The target is a TRAM domain-containing protein from a Dehalococcoidia bacterium.

Target sequence: MEAILAAAEPYEIHGTRFFRIAWVTADDPDKVSQGRVAREGMYANPQPGDRVEIRVLLGVIDSVTKVEPAKDV

Starting nanobody, numbered sequentially along the chain: QVQLQESGGGLVQAGGSLRLSCAVSGSISGIALMGWYRQAPGKQREFVASITRGGDIYYRDSVKGRFTISRDNAKNTVYLQMNSLKPEDTAVYYCNALRWGGRTLSDVYNYWGQGTQVTVSS

The predicted pose of the binder on its target:
């Protein structure tokens, strides 16, 4: 699903590294959703405000990838 | 607390231009994204444009090439330059800010302005 990354904080449980993330959809930015993703499933240098693709598999966030900004020449 | 104040709306003929402004005040540190939404009567609010703290810009497809978002950091103001306006651009335009004020996810907030009317006559 496409979303806007609102916050990303690194988090560690027993040596396993995650990001805890907050995100909204562009259609409903007042509804903030939360989840976590393993460090391996997150793109490099996530920044609040980035447009992202969130892939969910079996109720778990499997990956978060950055969507390219508008292609305006 | 963040306060947003839009200005620059009005009545314009099709093909014309308007520039909207959104002045930001209050706790402005931590604002990650600012943008514009619009809502026409009987329709759902829709995304128009946004600009991130880092300067990345996103547009709704139907306005790309006609609208330009920009920011003046010294004035804490975001602008929407609207060119080649069409009757279907008629709506109330809302400024929006997405703020993350801390290191926890519970510190994420959206802020909205009061809206400014844009009317494009055919």
């Amino acid at each position: 699903m496409e979303a806007i990354l609102a916050a990303a904080e690194p988090y560690e449980i027993h040596g396993t590294r995650f990001f805890r993330i907050a995100w909204v959809t562009a259609d409903d930015p007042d509804k903030v959703s939360q989840g976590r993703v393993a460090r391996e499933g997150m793109y490099a240098n996530p920044q609040p405000g980035d447009r992202v693709e969130i892939r969910v598999l079996l109720g778990v966030i499997d990956s978060v990838t950055k969507v390219e900004p508008a292609k305006d020449v | 607390q963040v306060q947003l104040q839009e200005s620059g709306g009005g009545l314009v003929q099709a093909g014309g231009s308007l520039r909207l402004s959104c002045a930001v005040s209050g706790s402005i540190s931590g604002i990650a994204l600012m943008g514009w939404y619009r809502q026409a009567p009987g329709k759902q609010r829709e995304f128009v444009a946004s600009i991130t703290r880092g300067g990345d810009i996103y547009y709704r497809d139907s306005v790309k090439g006609r609208f330009t978002i920009s920011r003046d950091n010294a004035k804490n103001t975001v602008y929407l330059q609207m060119n080649s306006l069409k009757p279907e651009d008629t709506a109330v335009y809302y400024c929006n800010a997405l703020r993350w004020g801390g290191r926890t996810l519970s510190d994420v907030y959206n802020y909205w302005g009061q809206g400014t009317q844009v009317t494009v006559s055919s």

Every structure and effect here is computed rather than measured, and each outcome comes from comparing predicted interfaces.

## Mutant 1

Problem: The starting nanobody is the first reference. How does L98->R + L105->I, both in CDR3, compare with it?

Solution: The calculation disfavors the pair. In the reference, binder L98 rests against target A6, while binder L105 nestles among target A7, R20, I21, A22 and Q34. The mutant cannot be placed reliably on the target. A new charge at 98 or altered branching at 105 could spoil the fit, but their effects cannot be separated.

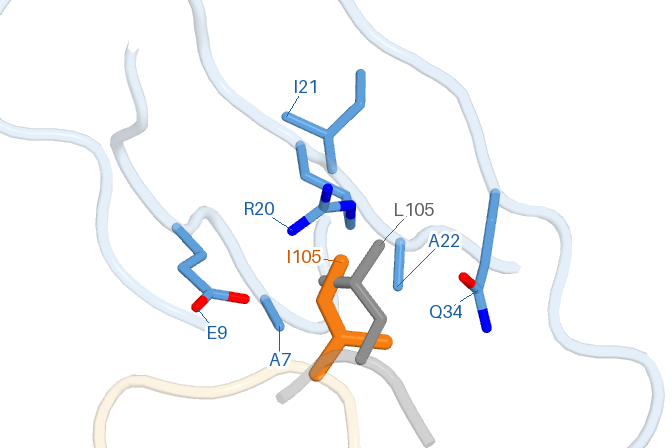
L105->I is shown with target A7, E9, R20, I21, A22 and Q34, with the old side chain gray, the new one orange and target residues blue. In every panel, a dashed line is a polar contact in that particular model; some don't hold up in repeat predictions, and the text doesn't count them.

## Mutant 2

Problem: What does L33->D do in CDR1?

Solution: This substitution is disfavored. The leucine lies against target I4 and G49, and with aspartate the model finds no dependable binding arrangement. A carboxylate is costly to remove from water, and this nonpolar patch probably offers nothing in return.

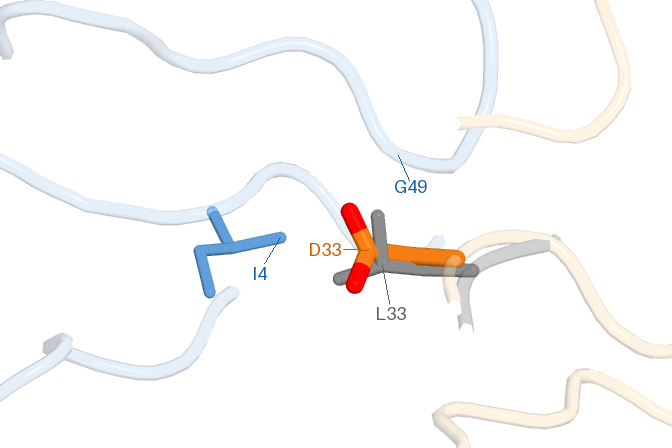
L33->D is shown beside target I4 and G49.

## Mutant 3

Problem: How does I57->F + Y59->T in CDR2 fare?

Solution: It is disfavored by the calculation. Binder I57 makes a backbone-to-backbone hydrogen bond with target A70, which binder Y59 only grazes. The mutant docks differently, and neither new residue keeps a consistent contact. Side-chain changes can thus cost a backbone bond, though either substitution could be responsible.

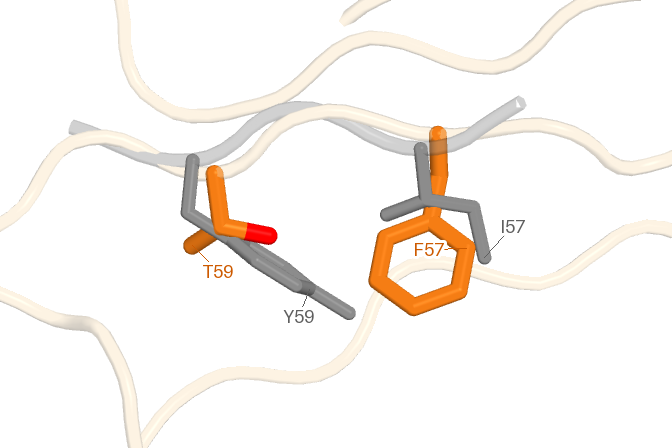
I57->F + Y59->T is shown with the old binder laid onto the new pose and no target residue near enough to draw.

## Mutant 4

Problem: What follows from Y58->Q + Y59->R, at adjacent CDR2 positions?

Solution: The reference is favored over this mutant. Binder Y58 lies against target R51 and P69, whereas binder Y59 merely brushes target A70. The mutant's placement is uncertain. Losing the broad ring at 58 is a plausible cause, but the new arginine may contribute.

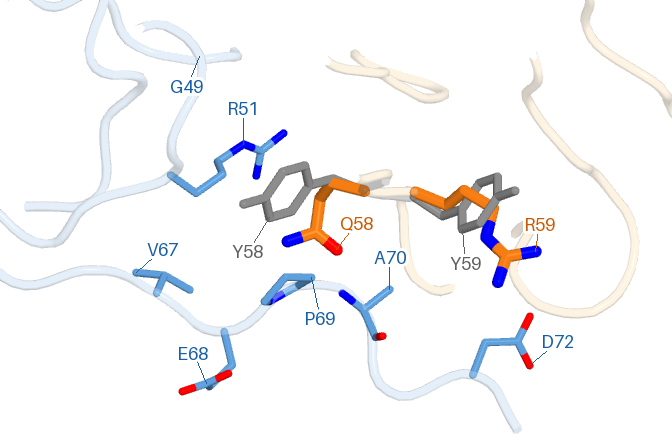
Y58->Q + Y59->R is laid onto the reference pose, near target R51, P69, A70 and their neighbors.

## Mutant 5

Problem: How does the calculation treat L98->W + T104->D in CDR3?

Solution: It strongly disfavors them. Binder L98 contacts target A6, while binder T104 has no regular partner. No trustworthy complex emerges for the mutant. Tryptophan may be too bulky for the space leucine fills, although an effect of the aspartate cannot be excluded.

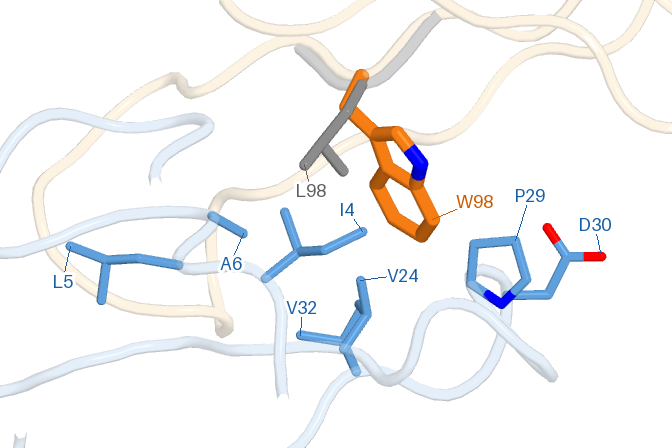
L98->W is laid onto the reference pose among target residues including I4, A6, V24 and P29.

## Mutant 6

Problem: At the same positions, what happens with L98->D + T104->F?

Solution: This pair is also strongly disfavored. Again the leucine that meets target A6 is gone, and the complex is too uncertain to assign contacts. Basic, bulky and acidic replacements at binder position 98 all appear in disfavored mutants. That suggests a preference for a medium-sized nonpolar side chain, though none is tested alone.

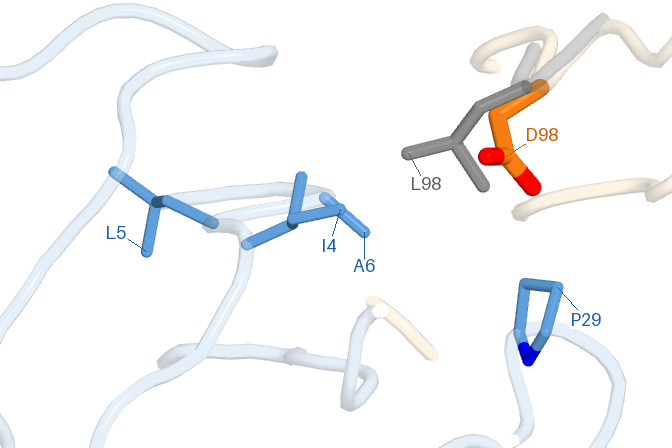
L98->D is laid onto the reference pose beside target I4, L5, A6 and P29.

## Mutant 7

Problem: What is the effect of L105->Y alone in CDR3?

Solution: Tyrosine is disfavored here. Leucine fits against target A7, R20, I21, A22 and Q34, but its replacement leaves the binder without a convincing position. The site probably accommodates a compact aliphatic group more easily than a long, rigid ring with a polar tip.

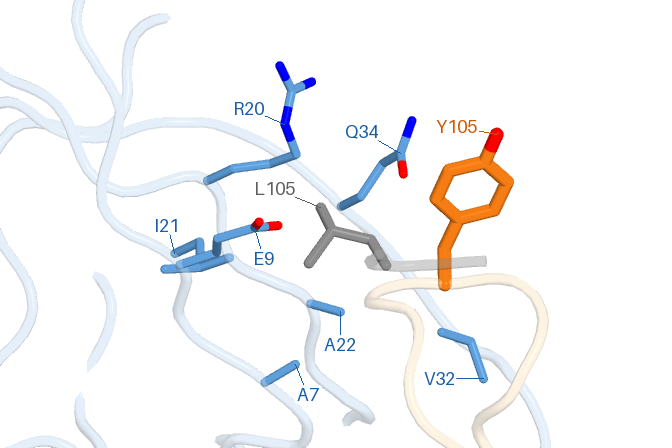
L105->Y is shown among target A7, E9, R20, I21, A22, V32 and Q34.

## Mutant 8

Problem: How does L105->T + S106->R in CDR3 compare with the reference?

Solution: The calculation disfavors it. The binder shifts, and T105 holds none of leucine's contacts. Binder S106 only skims target Q34, whereas R106 lies against target R51 and forms a backbone hydrogen bond with it, bringing positive charges together. Hydrogen bonds from binder Y37 to target A26 and binder W112 to target D30 disappear. The new contact apparently cannot offset these losses.

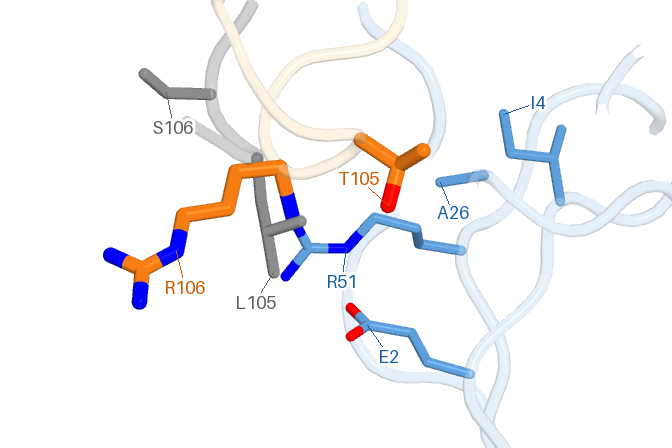
L105->T + S106->R is shown with the old binder laid onto the new pose, near target E2, I4, A26 and R51.

## Mutant 9

Problem: What does D56->S do in CDR2?

Solution: It is strongly disfavored. Binder D56 forms a salt bridge with target K66 and touches target P69, although it also sits near the like charge of target D50. With serine, no reliable arrangement is predicted. The salt bridge seems to matter more than any relief from repulsion.

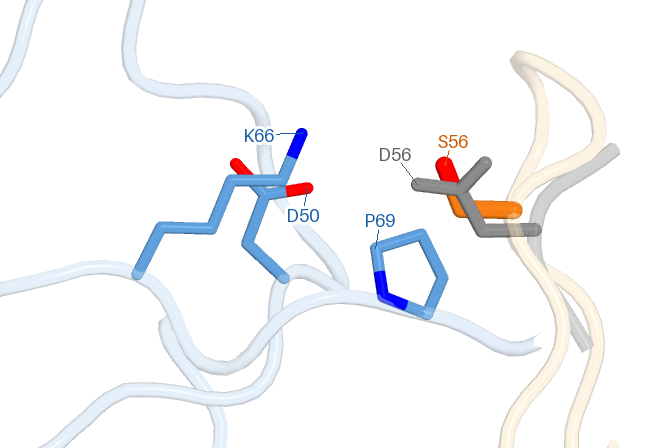
D56->S is shown with target D50, K66 and P69.

## Mutant 10

Problem: How does N110->S, late in CDR3, fare?

Solution: The calculation favors it, and this mutant becomes the reference. Asparagine touches target P29 and hydrogen-bonds to its backbone. Serine stays against P29 but bonds to target D30 instead, while binder Y37 gains packing against target A26. The short hydroxyl side chain may let this target loop settle more snugly against the nanobody.

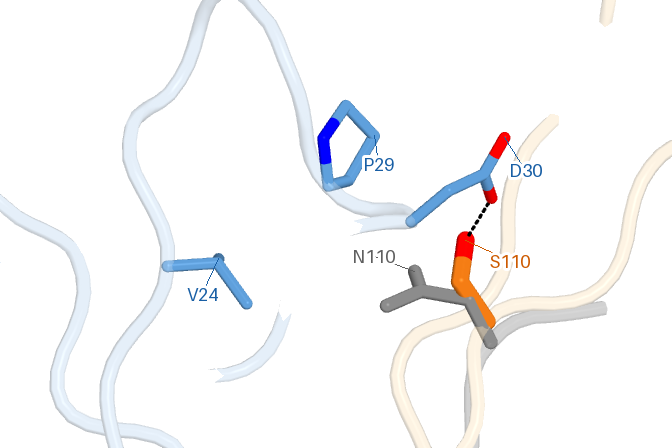
N110->S is shown with target V24, P29 and D30.

## Mutant 11

Problem: With S110 carried forward, what comes of I57->T + Y109->D, in CDR2 and CDR3?

Solution: The pair is heavily disfavored. The binder moves, position 57 loses its backbone bond to target A70, and binder S110 no longer rests on target P29. Binder position 109 has no persistent contact before or after, so any effect from it is probably indirect.

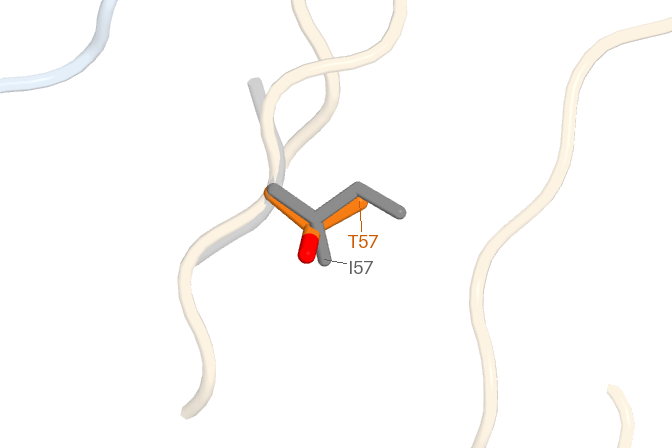
I57->T is shown with the old binder laid onto the new pose and no target residue within drawing range.

## Mutant 12

Problem: What happens with D56->Y + W100->I, in CDR2 and CDR3?

Solution: This combination is disfavored. Binder Y56 meets target R51 and A70 but gives up the salt bridge to target K66. Binder I100 touches target A6, whereas tryptophan spans target A7 and P48. As the nanobody shifts, its R103 gains a hydrogen bond to target Q47, while its A32, T52 and Y58 leave target P48, G49 and P69, respectively. The rearranged contacts appear to be a poor exchange.

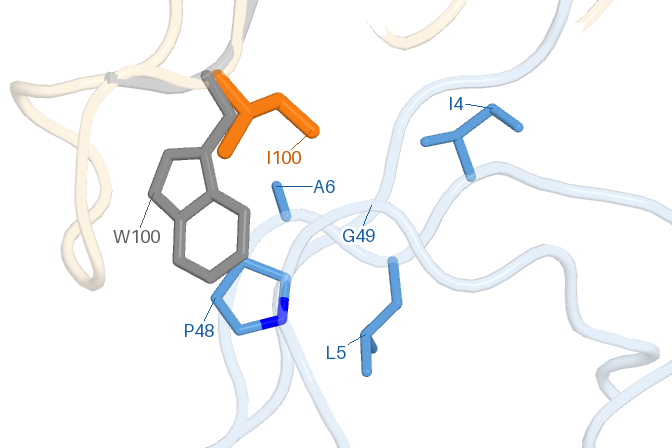
W100->I is shown with the old binder laid onto the new pose, near target I4, L5, A6, P48 and G49.

## Mutant 13

Problem: How does I57->A + W100->F, in the same two loops, compare?

Solution: The calculation favors the reference. Binder A57 keeps the backbone bond to target A70, so that bond does not require isoleucine. Binder F100 retains target P48 and trades target A7 for A6 and G49. Binder L98 and S110 gain contacts, but binder A32 and T52 lose theirs with target P48 and G49. The smaller ring may fill the site less well, though alanine could share the blame.

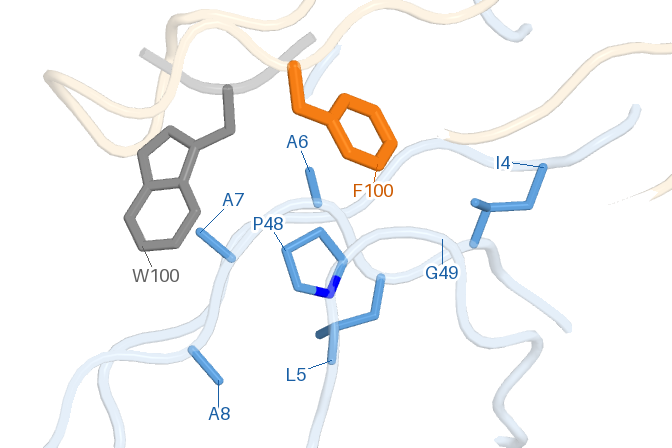
W100->F is shown with target A6, A7, P48, G49 and nearby residues.

## Mutant 14

Problem: What results from T52->P + S106->F, in CDR2 and CDR3?

Solution: The mutant is strongly disfavored. In the reference, binder T52 sits against target G49 and binder S106 lightly touches target Q34. The new residues cannot be located with confidence. Proline might distort CDR2, or phenylalanine might crowd the neighborhood of binder L105.

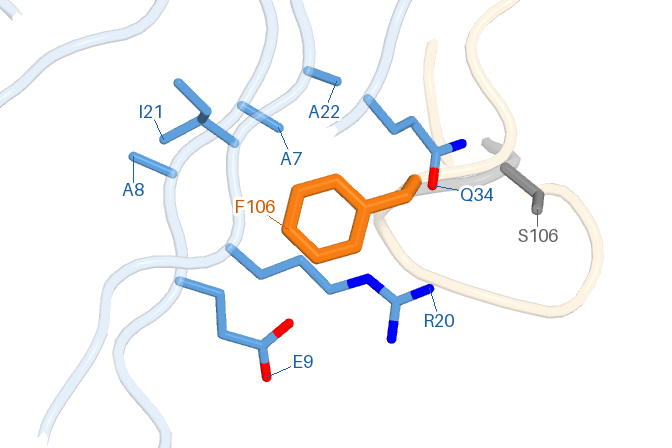
S106->F is shown with target A7, A8, E9, R20, I21, A22 and Q34.

## Mutant 15

Problem: What does T52->S do by itself in CDR2?

Solution: It is disfavored by the calculation. Serine still touches target G49. Elsewhere, binder S110 loses its packing against target P29, while binder N96 reaches that proline and binder Y58 reaches target E68. These contacts do not clearly explain why removing a methyl group matters.

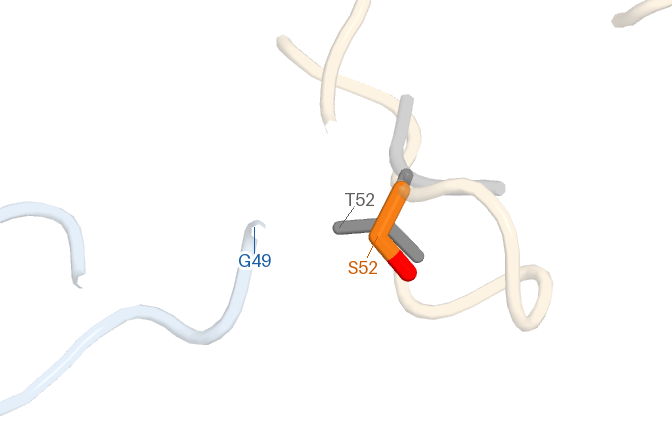
T52->S is shown beside target G49.

## Mutant 16

Problem: How does W100->R in CDR3 fare?

Solution: The calculation strongly disfavors arginine. It keeps contact with target A7 and adds a salt bridge to target E9, but loses target P48. Binder Y37 moves its packing from target A26 to D27, and binder S110 slips off target P29. A salt bridge, probably weakened by surrounding water, seems unable to replace tryptophan's broad surface against the proline.

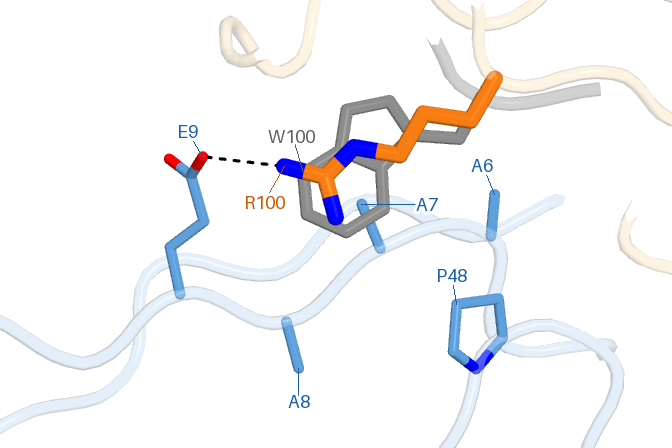
W100->R is shown with target A6, A7, A8, E9 and P48.

## Mutant 17

Problem: What is the effect of I57->K + Y59->G in CDR2?

Solution: This pair is strongly favored and joins S110 in the new reference. Binder K57 preserves the backbone bond to target A70 and adds contact with target V73. Binder G59 just grazes V73, where tyrosine had no lasting partner.

The framework also engages the target's C-terminal tail: binder K64 meets target D72, binder G65 makes a backbone-to-backbone hydrogen bond with it, and binder T68 meets target V73. Removing the tyrosine ring may make room for the tail, while lysine's long side chain supports it. No salt bridge is seen for K57, and neither substitution can be credited alone.

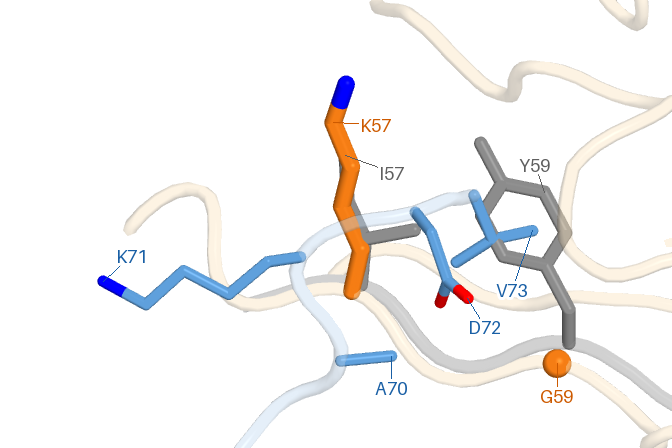
I57->K + Y59->G is shown with target A70, K71, D72 and V73.

## Mutant 18

Problem: Against this reference, how does S50->H + L105->G, in CDR2 and CDR3, perform?

Solution: It is disfavored by a wide margin. Binder S50 scarcely reaches target R51, whereas H50 contacts target A6 and hydrogen-bonds to its backbone. Binder G105 loses all of leucine's contacts, and the shifted nanobody separates its L33 from target G49 and its F47 from target D27 and R51. Emptying the leucine site is a likely cost, though histidine may also push the binder aside.

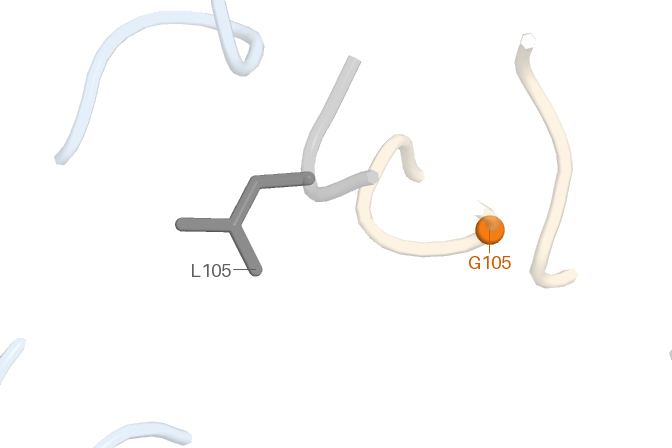
L105->G is shown with the old binder laid onto the new pose and no target residue close enough to include.

## Mutant 19

Problem: What does S110->H do in CDR3?

Solution: Histidine is strongly disfavored. Serine fits against target P29 and D30 and hydrogen-bonds to D30. Histidine bonds to the backbone of both, but the binder shifts: its Y37 leaves target A26 for D30, and its L33 loses target G49. The larger ring apparently makes local bonds at the expense of the wider fit.

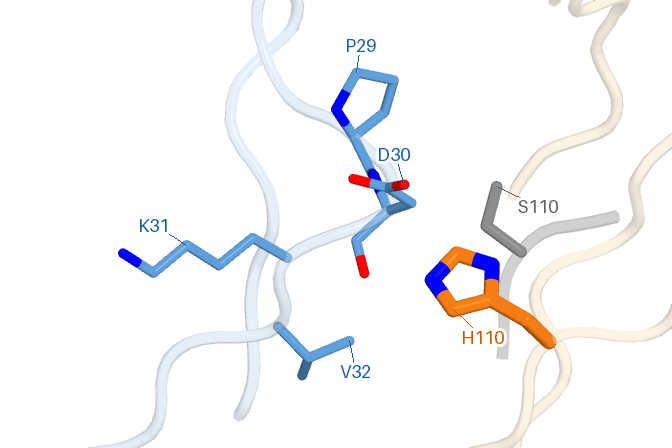
S110->H is shown with target P29, D30, K31 and V32.

## The resulting design

The best design carries I57->K + Y59->G + N110->S. The calculation strongly favors it over the starting nanobody and predicts its interface with confidence.

Final sequence: QVQLQESGGGLVQAGGSLRLSCAVSGSISGIALMGWYRQAPGKQREFVASITRGGDKYGRDSVKGRFTISRDNAKNTVYLQMNSLKPEDTAVYYCNALRWGGRTLSDVYSYWGQGTQVTVSS

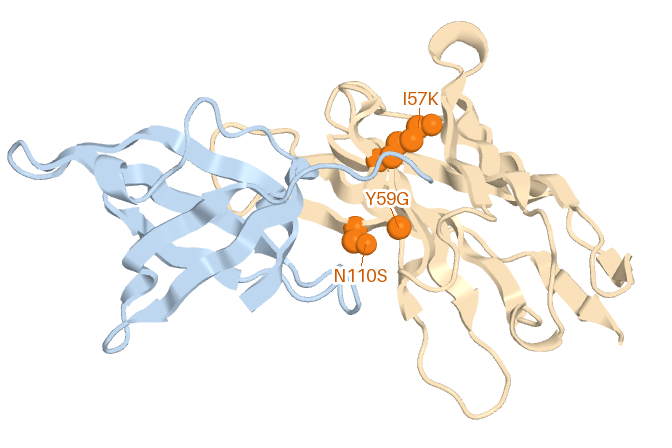
The whole final complex is shown with the target pale blue, the binder pale orange and the side chains that differ from the start as orange spheres.

## What this target wants

The predictions favor keeping nonpolar side chains at the center of the interface: binder L33 against target I4 and G49, binder L98 against target A6, binder W100 across target A7 and P48, and binder L105 in the site around target I21 and A22. Single substitutions support the choices at 33, 100 and 105, while the evidence for 98 comes only from pairs.

At the target's P29 and D30 loop, they favor a small hydrogen-bonding serine at binder position 110, alongside framework Y37, R45 and W112. In CDR2, they favor threonine at 52, aspartate at 56 facing target K66, and probably the aromatic ring at 58. Binder K57 and G59 together extend the modelled interface to target D72 and V73.

The calculations argue against putting charge on the nonpolar contacts, removing the acid at binder position 56, or adding rings at binder positions 105 and 110. A new salt bridge or hydrogen bond does not ensure better predicted binding when it displaces the surrounding packing.